The target is a flavoprotein from Bacteria candidate phyla, possibly a single domain of it.

Target sequence: MKIAWCITGAEMFLNEVIELIRKIDKEKVEIFLSKSAMEILARYKILEKLEGYKINDEGNTSIFVITKLFSGRFDKIVIAPCSTNTIAKMVHGISDTLVTNIFSQGGKLRIPIYILPSDNQEFIEFSTISGKKHLLFMREIDRENLKKLAKFEGVKIFNNVRELEAALFDQG

Starting minibinder: SRPRFSDERVDKFADLQQDAVRRLEEIGAPPDAARRLLHRIVDLVLEVYRSGDEAGAEARRREIRAFADEGIARIAASQ

All structures and effects described here come from computation, and none was measured in an experiment.

What happens when the binder's first helix receives D7I and V21Y?

The variant is predicted to be damaging, and no reliable complex emerges. D7 formed salt bridges with the target's K2 and R73, which isoleucine cannot make. V21 rested on the target's F64, where tyrosine may be too large.

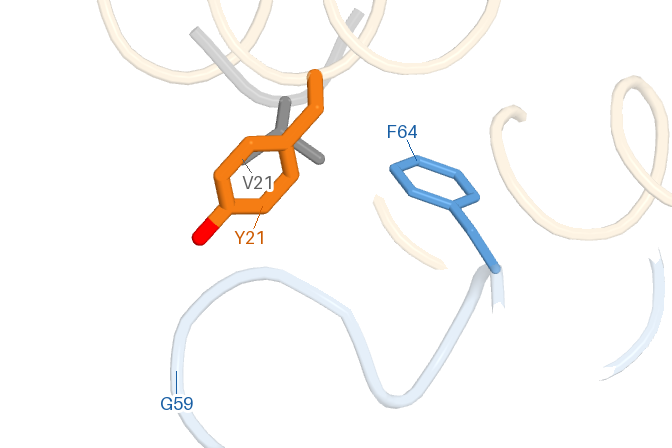
V21Y near the target's G59 and F64, with the old side chain gray, the new one orange and target residues blue. In every panel, a dashed line is a polar contact in that particular model; the text goes by what most predictions agree on, which may be fewer bonds.

How does R2E in the binder's N-terminal loop fare with V10Y and Q17L in helix 1?

These replacements are predicted to be severely damaging, leaving the binder's position uncertain. On the target, R2 hydrogen-bonded to the F74 backbone, V10 lay against S71 and R73, and Q17 touched F64 and hydrogen-bonded to T67. Leucine's side chain cannot supply that last bond.

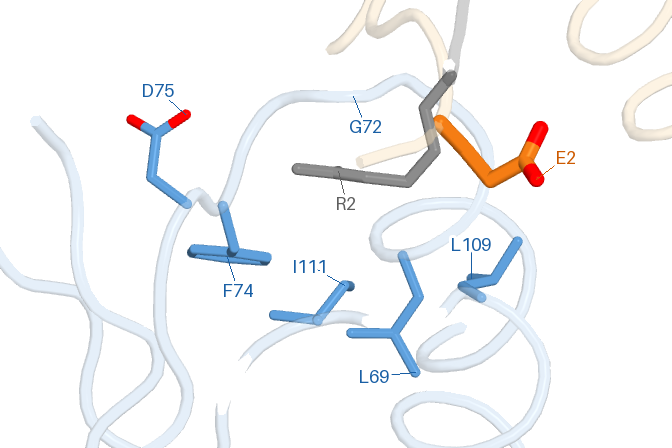
R2E, overlaid on the parent's pose, near the target's F74, D75, L109 and I111.

What follows from V10M and Q17V, together with V42F in helix 2?

The combination is predicted to be highly damaging. No dependable pose is found, but Q17's hydrogen-bonding amide is gone, and phenylalanine may crowd the spot where V42 met the target's F64 and T67.

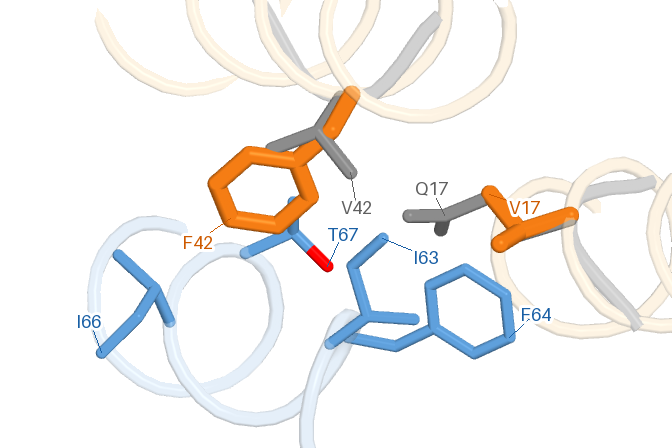
V42F and Q17V, overlaid on the parent's pose, with the target's I63, F64, I66 and T67.

What is the effect of Q18E and V21A in helix 1?

The pair is predicted to be advantageous and becomes the parent sequence. Both positions still touch the target's F64, although Q18's hydrogen bond to the target's N60 backbone disappears, as does D7's salt bridge with K2. These changes do not explain the gain.

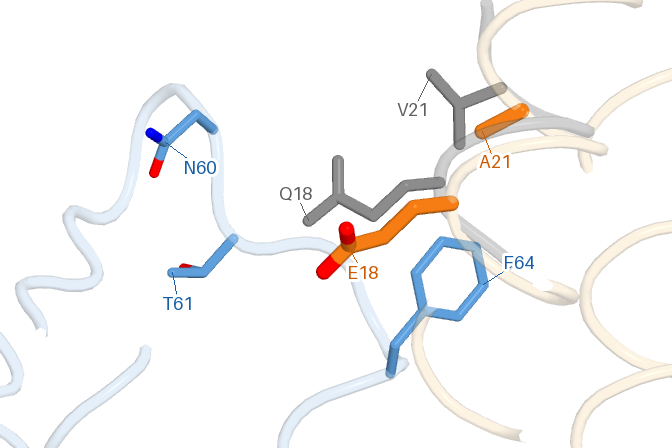
Q18E and V21A beside the target's N60, T61 and F64.

What comes of combining R4K in the loop, A14D in helix 1 and R50M in helix 2?

This variant is predicted to be advantageous, and all three replacements carry forward. K4 keeps the salt bridge with the target's D75. Where alanine only grazed the target's K68, D14 pairs with both K68 and R73, despite the like charge of E30 nearby. M50 adds a nonpolar contact with the target's F70. Either addition could contribute.

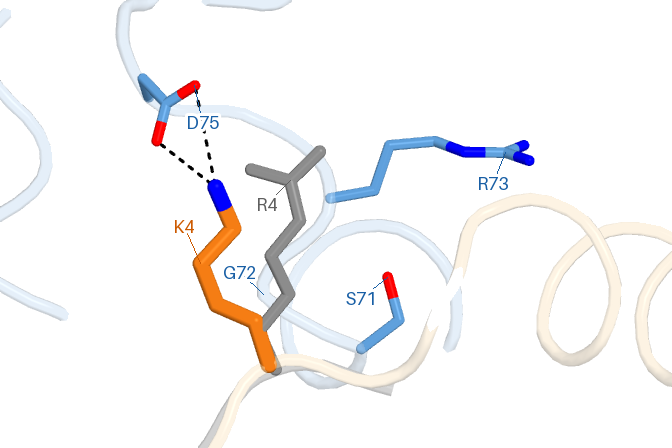
R4K with the target's S71, G72, R73 and D75.

How does the binder respond to R2E and K4E in the loop, plus L46A in helix 2?

The result is predicted to be very damaging. Both loop positions lose steady contact, and E4 plausibly repels the target's D75. L46 covered the target's I66, T67 and F70, whereas alanine scarcely reaches the latter two.

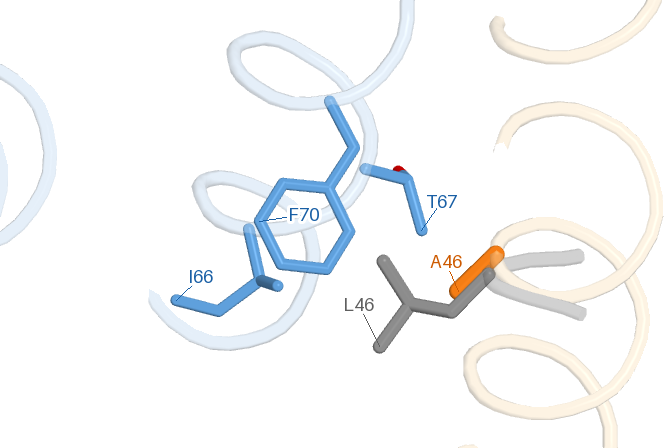
L46A opposite the target's I66, T67 and F70.

What do R2F and F5L in the loop do alongside M50L?

They are predicted to be tolerated, with no clear gain, so the parent sequence stays. F2 and L50 both keep nonpolar contact with the target's F70. The loop loses its hydrogen bonds from positions 2 and 5 and its salt bridge with the target's D75, suggesting that these are not essential.

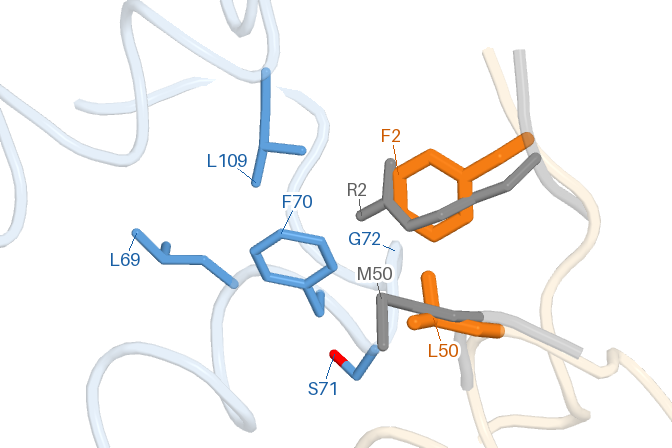
R2F and M50L around the target's L69, F70 and S71.

Where does Q17W lead when joined by V42F and Y49S in helix 2?

The set is predicted to be strongly damaging and yields no trustworthy complex. Two large rings may compete for room around the target's F64 and T67, while serine cannot cover T67, F70 and S71 as Y49 did.

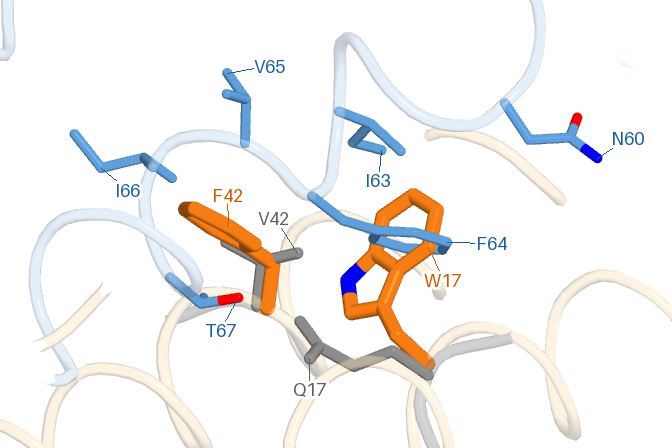
V42F and Q17W, overlaid on the parent's pose, near the target's I63, F64 and T67.

What about P3Y in the loop, with D14W and Y49H in the helices?

Together they are predicted to be severely damaging, with no settled placement. P3 only brushed the target's S71, so likelier causes are the loss of D14's salt bridges to K68 and R73 and the smaller, more polar ring at 49.

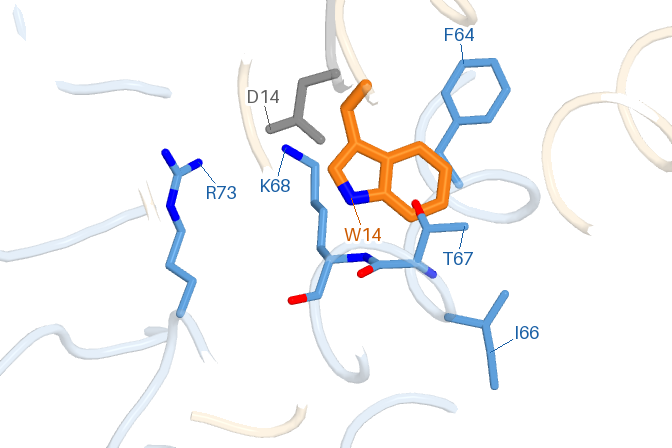
D14W, overlaid on the parent's pose, near the target's T67, K68 and R73.

How do the conservative replacements K4R, V10I and V42L turn out?

The variant is predicted to be damaging. R4 and I10 keep their predecessors' contacts, but L42 no longer touches the target's T67, and the binder's E18 and A21 leave the target's F64. The extra bulk may shift the helices.

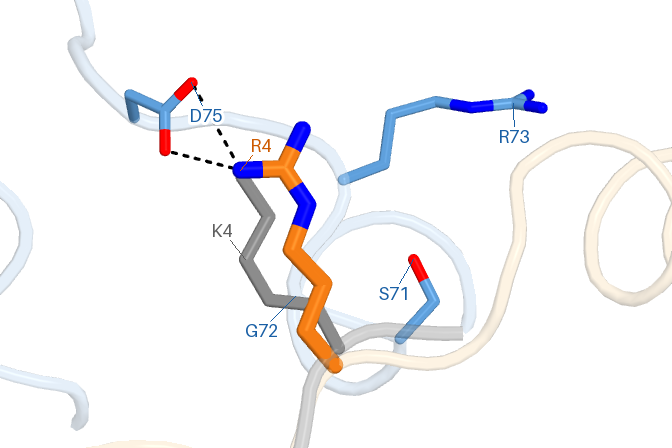
R4, from K4R, beside the target's G72, R73 and D75.

What results from V10Y and E18T, both in helix 1?

This pair is predicted to be highly damaging, and the binder cannot be placed reliably. Threonine gives up the salt bridge that E18 makes with the target's K54 in the parent sequence. Tyrosine may not fit against the target's S71 and R73.

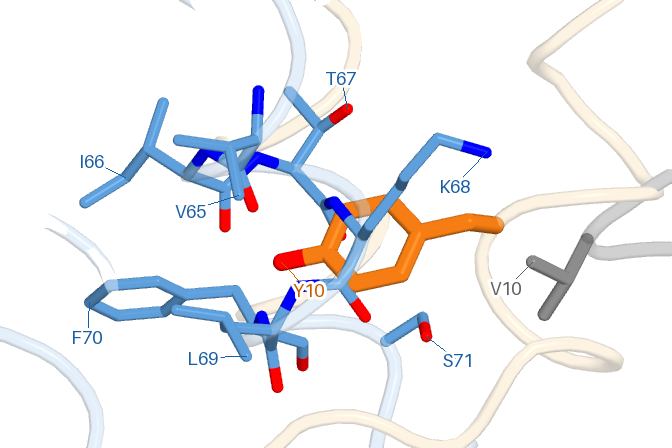
V10Y, overlaid on the parent's pose, near the target's K68, F70 and S71.

How does a variant with K4W, Q17R and Y49F behave?

It is predicted to be very damaging, and no convincing pose appears. Tryptophan cannot form a salt bridge with the target's D75, arginine may be too long to copy Q17's bond to T67, and position 49 loses its hydroxyl. Their separate effects are unknown.

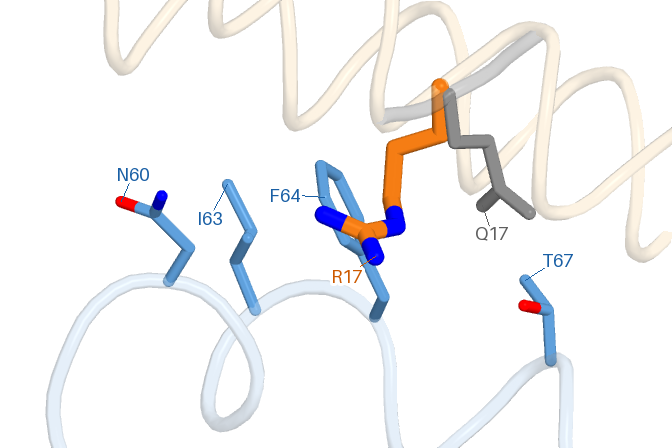
Q17R, overlaid on the parent's pose, with the target's N60, I63, F64 and T67.

What happens with V10D in helix 1, plus D32E and H39R in helix 2?

The trio is predicted to be advantageous and forms the new parent sequence. D10 drops valine's contact with the target's S71 but stays against R73, whose positive charge plausibly suits a short acid. Position 32 has no steady contact before or after, and R39 only skims the target's I63, where histidine sat more closely. Credit cannot go to one replacement.

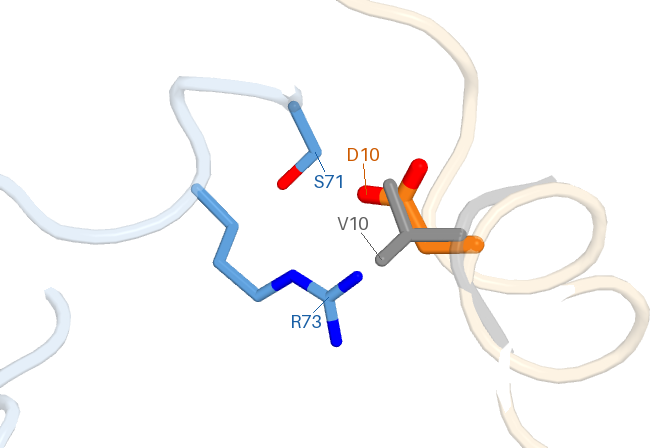
V10D beside the target's S71 and R73.

What is the outcome of L38I, V42F and L46G, all in helix 2?

The variant is predicted to be severely damaging, with no credible complex. L38 touched the target's F64, and the two other positions together covered I63, F64, I66, T67 and F70. Glycine removes L46's side chain and may loosen the helix, while phenylalanine at 42 may again be too bulky.

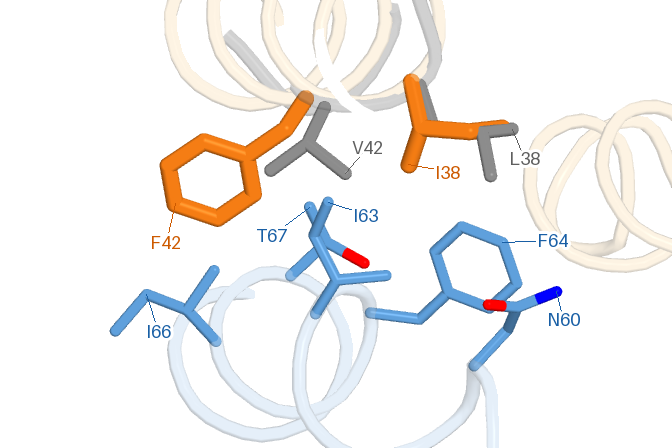
V42F and L38I, overlaid on the parent's pose, near the target's I63, F64 and T67.

How do R35D and D43G in helix 2 affect the design?

They are predicted to be strongly damaging, which the contacts do not explain. Position 35 only grazes the target's I63 either way, and 43 has no steady partner. A mid-helix glycine might destabilize the binder itself.

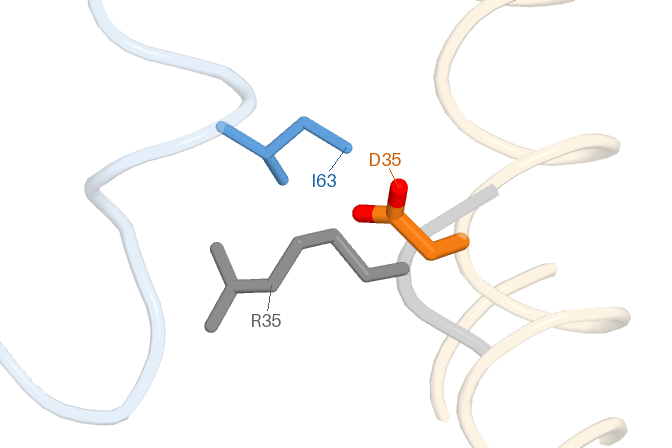
R35D near the target's I63.

What do R9I and A21V in helix 1 bring?

The pair is predicted to be advantageous and is kept. Neither residue at 9 makes steady target contact. V21 still meets the target's F64 but loses alanine's contact with N60. Elsewhere, the binder's D14 and Y49 settle against K68 and F70, and L38 moves from F64 to I63, so a subtle repacking may be responsible.

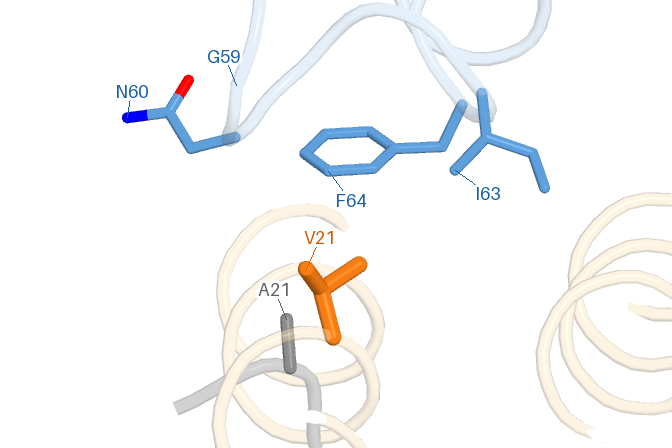
A21V with the target's G59, N60, I63 and F64.

The best design overall carries R4K, R9I, V10D, A14D, Q18E, D32E, H39R and R50M. It is predicted to be far better than the start, with a confidently modelled interface.

Final sequence: SRPKFSDEIDDKFDDLQEDAVRRLEEIGAPPEAARRLLRRIVDLVLEVYMSGDEAGAEARRREIRAFADEGIARIAASQ

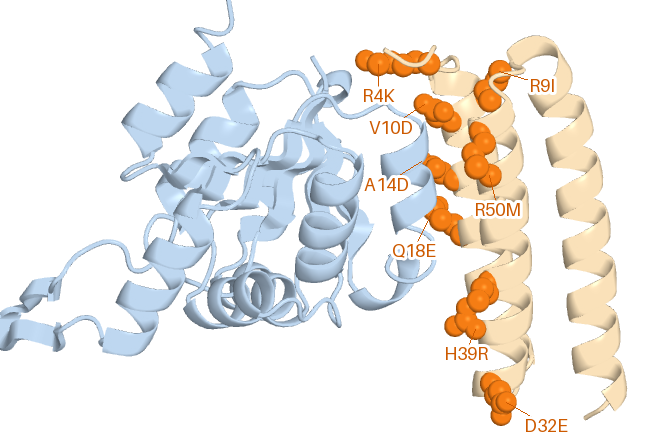
The final complex, with the target pale blue, the binder pale orange and side chains that differ from the start as orange spheres.

The predictions favor close nonpolar packing on the target's I63, F64, I66, T67 and F70, supplied by the binder's V21, L38, V42, V45, L46, Y49 and M50, with Q17 hydrogen-bonding to T67. Around this patch they favor complementary charges: D10 and D14 for the target's R73, D14 also for K68, E18 for K54 and, less critically, K4 for D75.

They disfavor larger nonpolar side chains at binder positions 10 and 42, a large ring at 21, acids at 2 and 4, glycine in helix 2, shrinking L46, and replacing Q17 or Y49. Because every variant combines replacements, each of these preferences is an inference.